Target, a bacterial DUF3024 domain-containing protein: MAFSEIELKRIEKEVGDFCEKRSPVEIRDKLSFQYRIKAHDVIIYTRRPRWDNPKEWMESDMAKIKYVRTSNMWQLFWQRANGKWFSYEPFPHSKNLKSIIEEIEADQYGCFFG

Starting minibinder: GKEVEITDPKVKKRLLKIGHELGMKRFEKIDPKDIQQRVTVSDAPRNPDFVRVTFYDKDGEYLAALPMRKSKLEKIKNQ

Predicted starting complex, target first:
């Protein structure tokens, strides 16, 4: 089941504001944070110009936030060096999307930003 | 948080190996057998069952960190 309009607005507020805050206009041509939605996955990623062709973008996934409708919960995943998604064991889920974003922002162990 | 240094070379080597096994991206540039890194442990207030294990080079520059359950750290220290 796709996200409702109300759910999309919540995602835009919490995830979109996070991405906007970290992508000030002054650096946006060199690095920006964006998100995309696939089913119930909200994926935060970075965009940078390619070093060998600056008119093209290189995108790198950073965090995955999955909504589980049956439990009304958001699950948090981080990407390991092998490119696969793993549950973020220190804080694997929350009913509050804002708490998920706060955990990513804190990044106490370098799992998201490196 | 209180930051406590790990000085036992066997424990430091084990912690480095764990960082590589977890697949933490920053550990790709660290020699898992090089125990010259300074290793510390601090509390993780947002996740009370966990500690932050931090690695610095010999010059004191940050290299990497990893999450670890407190119980797992105690098992490692007692081996």
């Amino acid at each position: 089941m796709a996200f409702s309009e109300i759910e999309l607005k919540r995602i835009e507020k919490e995830v979109g504001d996070f991405c906007e805050k970290r992508s000030p206009v002054e650096i946006r041509d060199k690095l920006s944070f964006q998100y995309r939605i696939k089913a119930h996955d909200v994926i935060i990623y970075t965009r940078r110009p390619r070093w060998d062709n600056p008119k093209e973008w290189m995108e790198s996934d950073m965090a995955k936030i999955k909504y589980v409708r049956t439990s009304n919960m958001w699950q948090l995943f981080w990407q390991r060096a092998n490119g696969k998604w793993f549950s973020y064991e220190p804080f694997p889920h929350s009913k509050n999307l804002k708490s998920i974003i706060e955990e990513i922002e804190a990044d106490q162990y370098g799992c998201f930003f490196g | 948080g209180k930051e406590v240094e790990i000085t036992d070379p066997k424990v430091k080597k084990r912690l480095l190996k764990i960082g590589h096994e977890l697949g933490m991206k920053r550990f790709e540039k660290i020699d898992p057998k090089d125990i010259q890194q300074r290793v510390t442990v601090s509390d993780a207030p947002r996740n009370p069952d966990f500690v932050r294990v931090t690695f610095y080079d010999k010059d004191g520059e940050y290299l990497a960190a990893l999450p670890m359950r407190k119980s797992k750290l105690e098992k490692i220290k007692n081996q």

Every structure and every effect on binding described here was computed rather than measured.

The first mutant carried R69K in the binder's third strand, where Arg69 formed a salt bridge with target Glu89. It was predicted to attach about as firmly as the parent sequence (the best design so far) and was not kept. Lys69 only grazed Glu89, suggesting that the full salt bridge was dispensable.

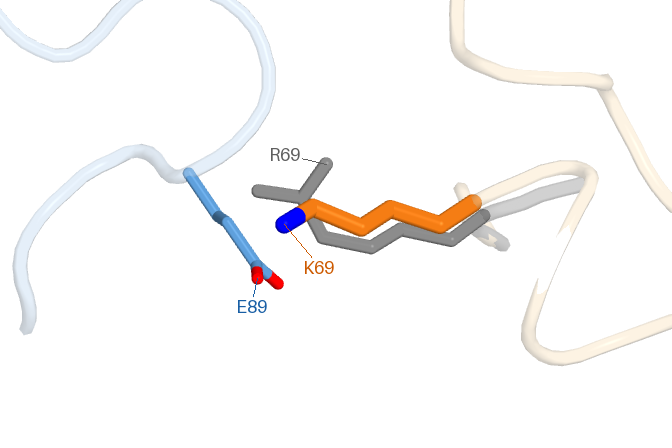
R69K beside target Glu89, with the old side chain gray, the new one orange and the target blue. Throughout, dashed lines are the polar contacts of just the one model drawn; only those that persist from model to model count as bonds in the text.

K13L/P45K changed Lys13 in the first helix, which had no lasting target contact, and loop residue Pro45, which brushed target Gln108. The mutant was expected to roughly equal the parent sequence in binding and was set aside. Leu13 made no stable contact, while Lys45 formed a backbone hydrogen bond to Gln108. Gains and losses elsewhere may have cancelled out.

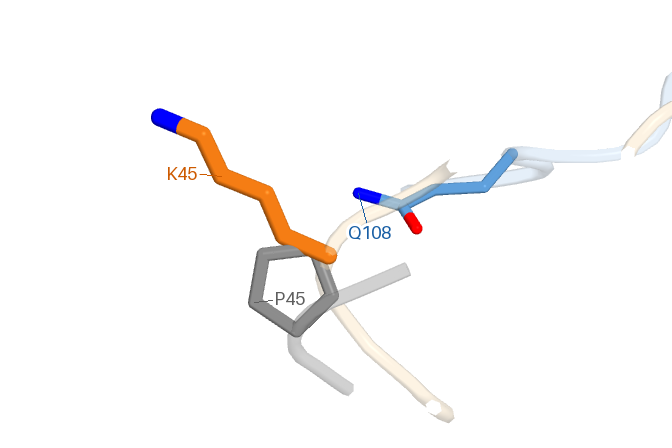
P45K beside target Gln108.

I18A shortened a first-helix residue that made no persistent contact with the target. Predicted binding came out stronger, and this mutant became the parent sequence. Ala18 also stayed off the target, but binder Leu22 now packed against target Trp78. The smaller side chain may have let the helix settle differently.

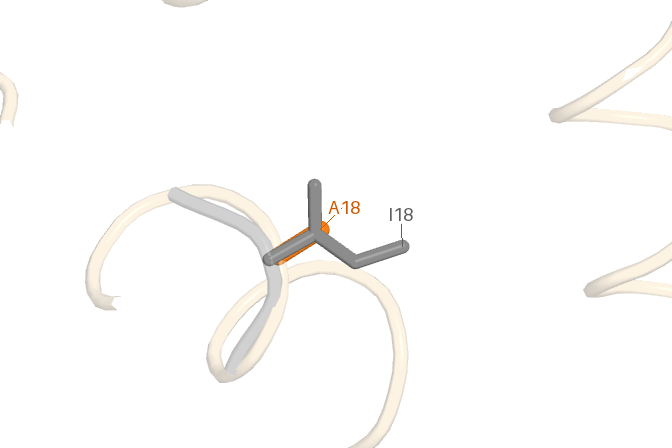
I18A, with no target residue near enough to draw.

R46K/L66R replaced loop residue Arg46, which formed a salt bridge with target Glu103 and lay against Ala106 and Gln108, and third-strand Leu66, which grazed target Tyr109. The predicted effect on target engagement was a large reduction, and the pair was dropped. The binder could not be placed reliably, so no contacts showed which substitution was responsible.

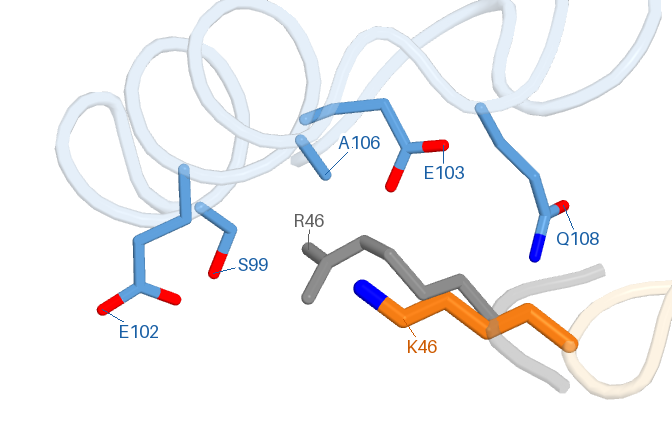
R46K among target Ser99, Glu102, Glu103, Ala106 and Gln108.

Y62F/P67G altered loop residue Tyr62, lightly touching target Gly114, and third-strand Pro67, seated against target Pro90, Tyr109 and Cys111. Carrying both, the binder was predicted to attach far less firmly, and the parent sequence stood. Phe62 had no stable contact and Gly67 only skimmed Tyr109. Losing the proline ring plausibly cost packing and rigidity, although Y62F may have contributed.

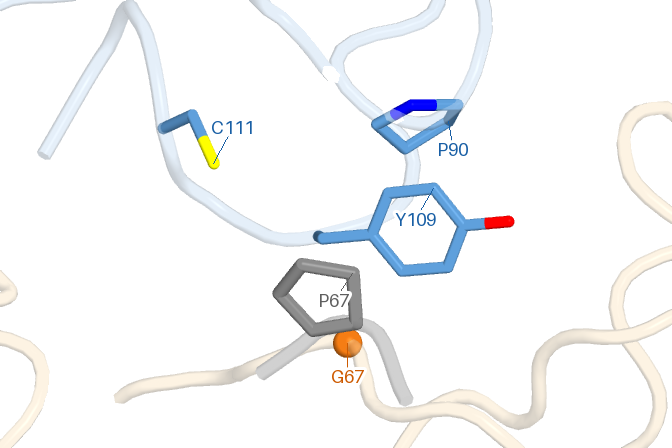
P67G with target Pro90, Tyr109 and Cys111.

A44H/L66K changed two neighbours of target Tyr109: loop residue Ala44, which packed against it, and Leu66, which brushed it. The mutant was expected to fall far short of the parent sequence in binding and was discarded. No trustworthy bound arrangement emerged. Crowding by histidine or a new charge near the tyrosine could have been the cause.

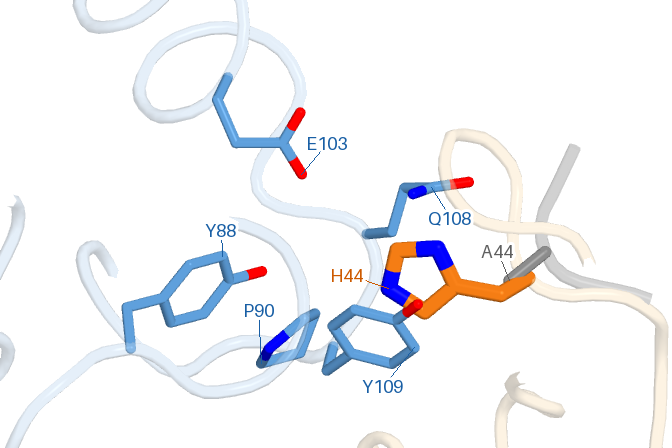
A44H laid onto the earlier pose, with target Tyr88, Pro90, Glu103, Gln108 and Tyr109.

F50S/R52K changed the second strand, where Phe50 rested on target Glu89 and Pro90, and Arg52 on target Gln108 and Tyr109. Computed binding came out much weaker, and neither substitution was kept. The binder's placement was uncertain. Both side chains had become smaller and may have given up packing, but their effects could not be separated.

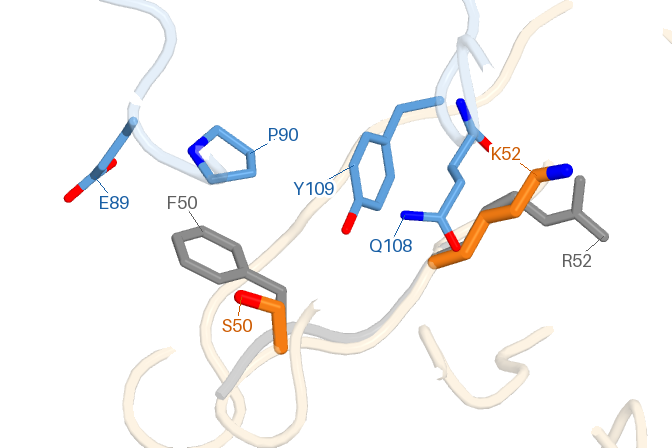
F50S/R52K laid onto the earlier pose, with target Glu89, Pro90, Gln108 and Tyr109.

P45K was then made alone, at the loop proline that skimmed target Gln108. Modelled target engagement improved, and the substitution joined I18A in the parent sequence. Lys45 itself still only grazed Gln108, but binder Ala44 gained packing against that residue, binder Phe50 reached target Tyr109, and binder Tyr62 hydrogen-bonded to the backbone of target Gly114. Binder Arg26 and Asn47 lost some contacts. Removing the proline may have let the loop adjust, a benefit perhaps hidden earlier by K13L or by the absence of I18A.

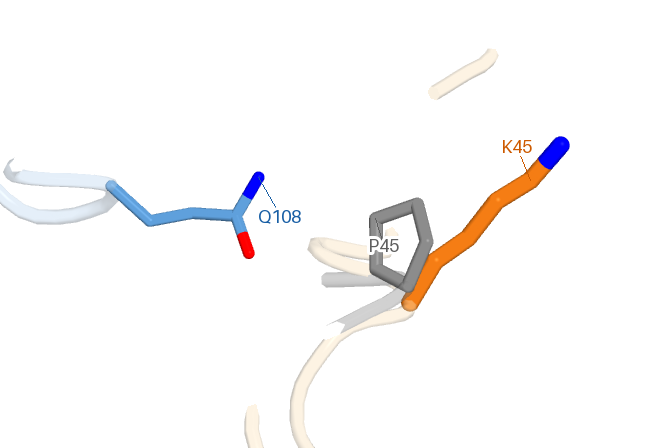
P45K next to target Gln108.

A44G/F55I changed Ala44, now lying against target Gln108 and Tyr109, and second-strand Phe55, which had no regular target contact. The binder was predicted to attach more firmly, and both substitutions were carried forward. Gly44 touched those two residues only lightly and Ile55 stayed off the target, so the contacts did not explain the gain or assign it to either change.

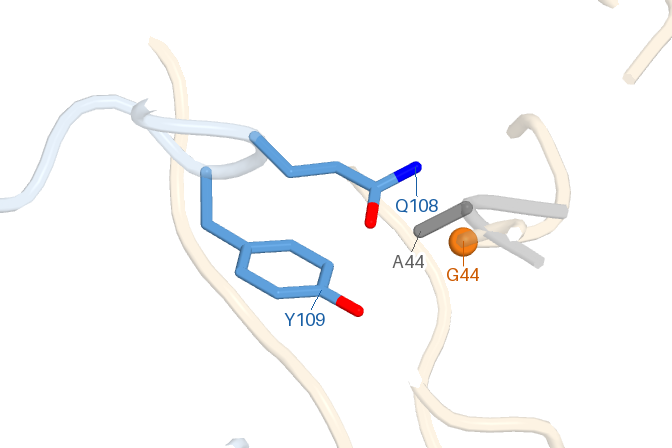
A44G with target Gln108 and Tyr109.

F50I replaced the ring that covered target Glu89, Pro90 and Tyr109. This mutant was expected to fall short of the parent sequence in binding and was not retained. Ile50 packed against the same residues and added a backbone hydrogen bond to Tyr109, so the contacts offered no clear explanation. A flat ring may fit this surface better than a branched chain.

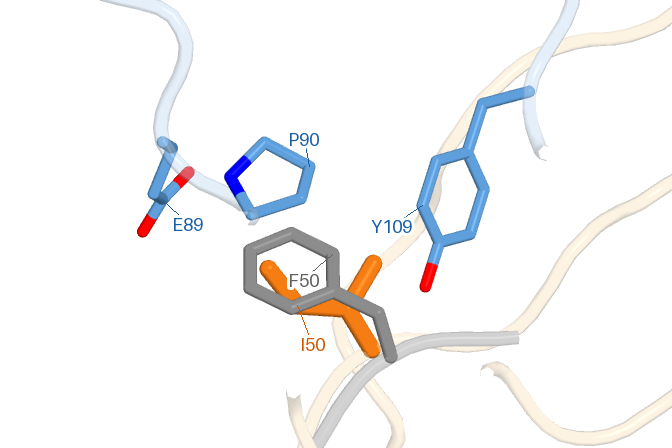
F50I with target Glu89, Pro90 and Tyr109.

R46N/N47D altered the loop where Arg46 met target Ala106 and formed its salt bridge with Glu103, and where Asn47 hydrogen-bonded to the backbone of target Pro90. Predicted binding came out weaker, leaving the parent sequence unchanged. Asn46 made only a hydrogen bond to Glu103, and Asp47 leaned on Pro90 without one. Removing a positive charge while adding a negative one probably suited this acidic patch poorly.

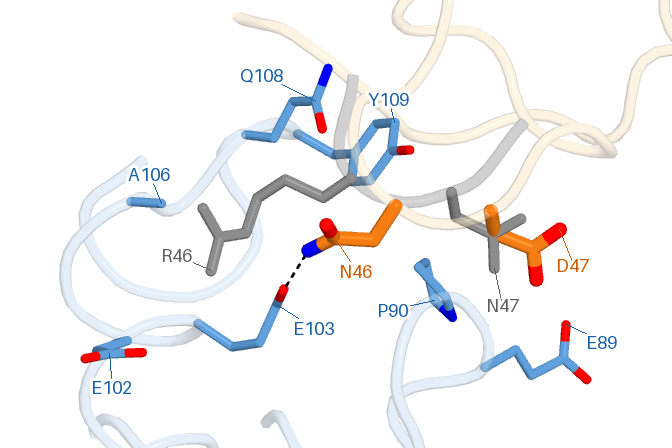
R46N/N47D among target residues including Glu89, Pro90, Glu103 and Ala106.

R52Q/L66E replaced Arg52, which hydrogen-bonded to the backbone of target Gln108 and lay against Tyr109, and Leu66, whose backbone now hydrogen-bonded to that of Tyr109. The computed effect on engagement was a steep drop, and the pair was rejected. No dependable pose was found. Glutamine's shorter reach or an acid near target Asp107 might have been responsible.

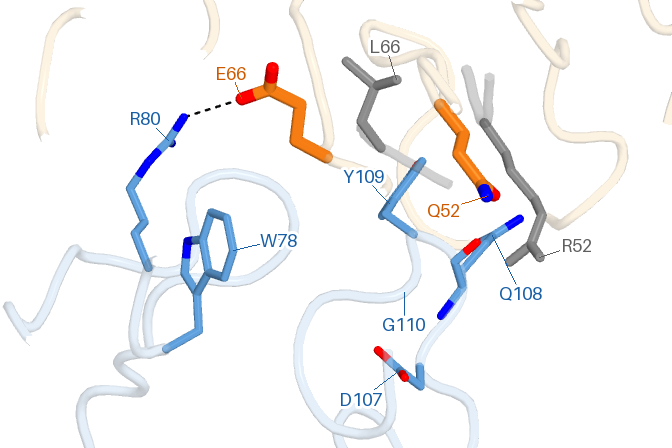
R52Q/L66E with target Trp78, Arg80 and Asp107 through Gly110.

F50H/L66H put histidines in place of Phe50, over target Glu89, Pro90 and Tyr109, and Leu66, the backbone partner of Tyr109. The binder was predicted to hold far less firmly, and neither change was adopted. His50 retained packing only with Pro90, and His66 lost the backbone bond. Both positions had loosened their hold on Tyr109, a likely source of the loss.

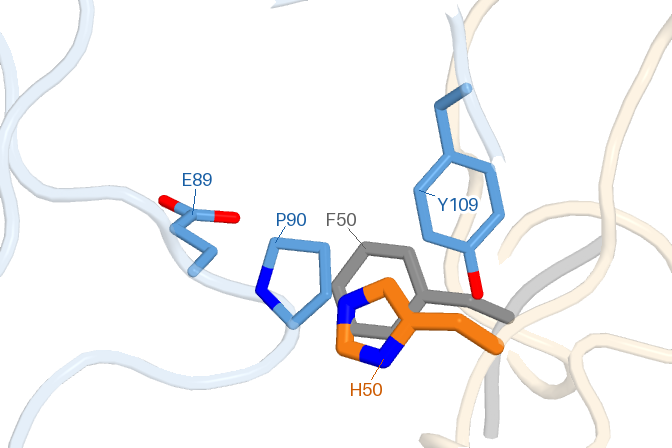
F50H with target Glu89, Pro90 and Tyr109.

G44A/F50V restored alanine at Gly44, which brushed target Gln108 and Tyr109, and took the Phe50 ring off target Glu89, Pro90 and Tyr109. The mutant was expected to trail the parent sequence in binding by a wide margin and was dropped. The binder shifted: Val50 packed only against Glu89, Ala44 grazed Tyr109, and binder residues 22 to 24 lost contacts with target Trp78 and Ala81. Earlier parents had tolerated Ala44, making valine the likelier cause, though it was not tested alone.

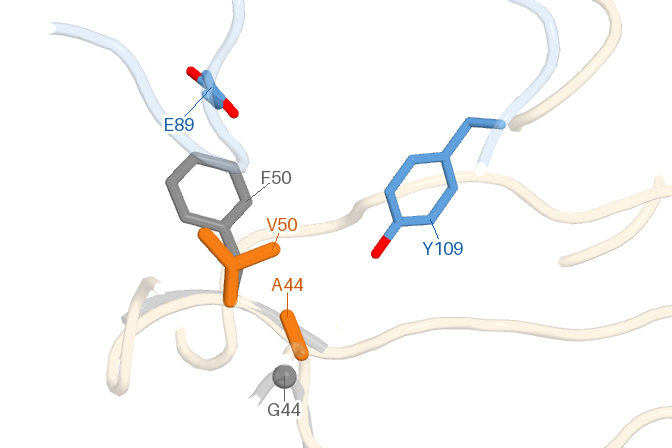
G44A/F50V with target Glu89 and Tyr109, the old binder laid onto the new pose.

F50Y added a hydroxyl to the ring lying on target Glu89, Pro90 and Tyr109. Modelled binding came out about equal to that of the parent sequence, which kept Phe50. Tyr50 preserved the packing and hydrogen-bonded to Glu89, suggesting that the six-membered ring mattered more than the added bond.

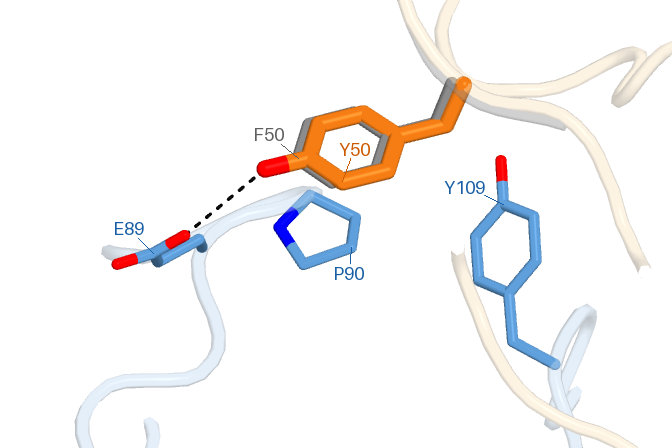
F50Y with target Glu89, Pro90 and Tyr109.

R26K changed a second-helix arginine that rested against target Gly114. Predicted engagement was comparable to that of the parent sequence, and Arg26 stayed. Lys26 made the same contact, so either long, positive side chain seemed acceptable at the end of the target chain.

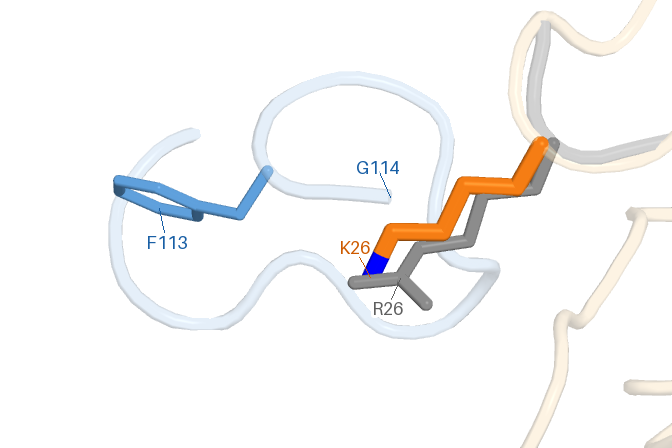
R26K with target Phe113 and Gly114.

R52F put an aromatic ring in place of the arginine that bonded to the backbone of target Gln108 and packed against Tyr109. The binder was predicted to attach far less firmly, and the substitution was rejected. No reliable complex emerged. Phenylalanine's side chain cannot donate a hydrogen bond, so this position probably needed arginine's polar tip or flexible reach.

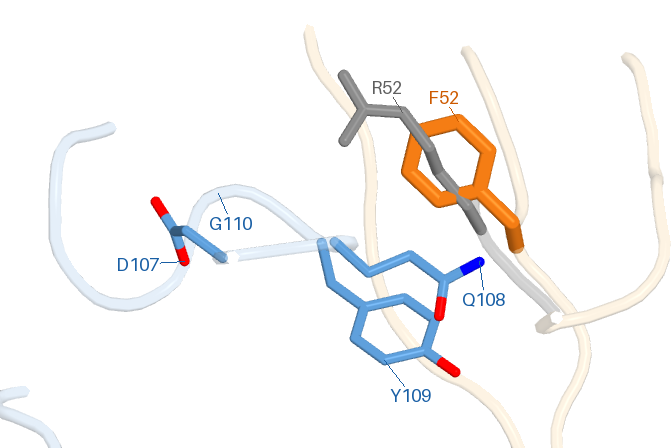
R52F with target Asp107, Gln108, Tyr109 and Gly110.

The best design overall carried I18A/A44G/P45K/F55I. It was predicted to bind far better than the starting minibinder, with a confidently modelled interface.

Final sequence: GKEVEITDPKVKKRLLKAGHELGMKRFEKIDPKDIQQRVTVSDGKRNPDFVRVTIYDKDGEYLAALPMRKSKLEKIKNQ

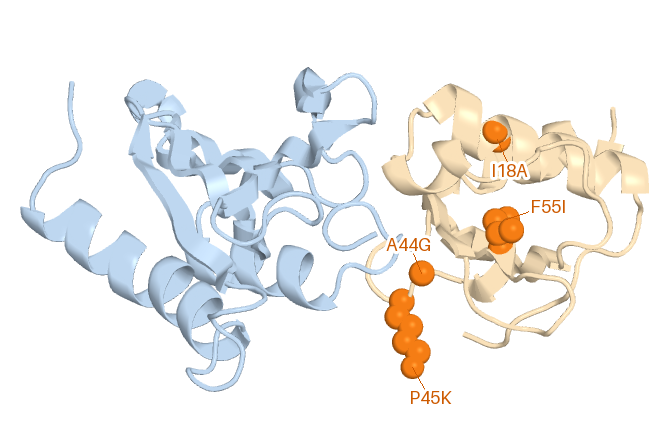
The final complex, with the target pale blue, the binder pale orange and side chains that differ from the start as orange spheres.

The predictions favored a binder that surrounded target Tyr109 and its neighbours. That meant phenylalanine or tyrosine at binder position 50, arginine at 52 reaching the Gln108 backbone, Leu66 pairing backbones with Tyr109, and Pro67 against Tyr109 and Cys111. Binder Arg46 supplied a positive charge for target Glu103, and binder Asn47 a hydrogen bond to target Pro90. On a second patch, the binder's hydrophobic Leu22 and Met24 covered target Trp78 while its Gly23 and Lys25 met target Ala81, although these positions were never varied. Arginine and lysine served about equally at binder positions 26 and 69.

The predicted gains came from the edge of the interface or away from it: alanine at 18, lysine for proline at 45, and Gly44 together with Ile55. The predictions disfavored isoleucine at 50 and phenylalanine at 52. On the less certain evidence of paired substitutions, they also argued against serine, valine or histidine at 50, charged or polar residues at 66, histidine at 44, glycine at 67, and replacing Arg46 or making its loop more acidic.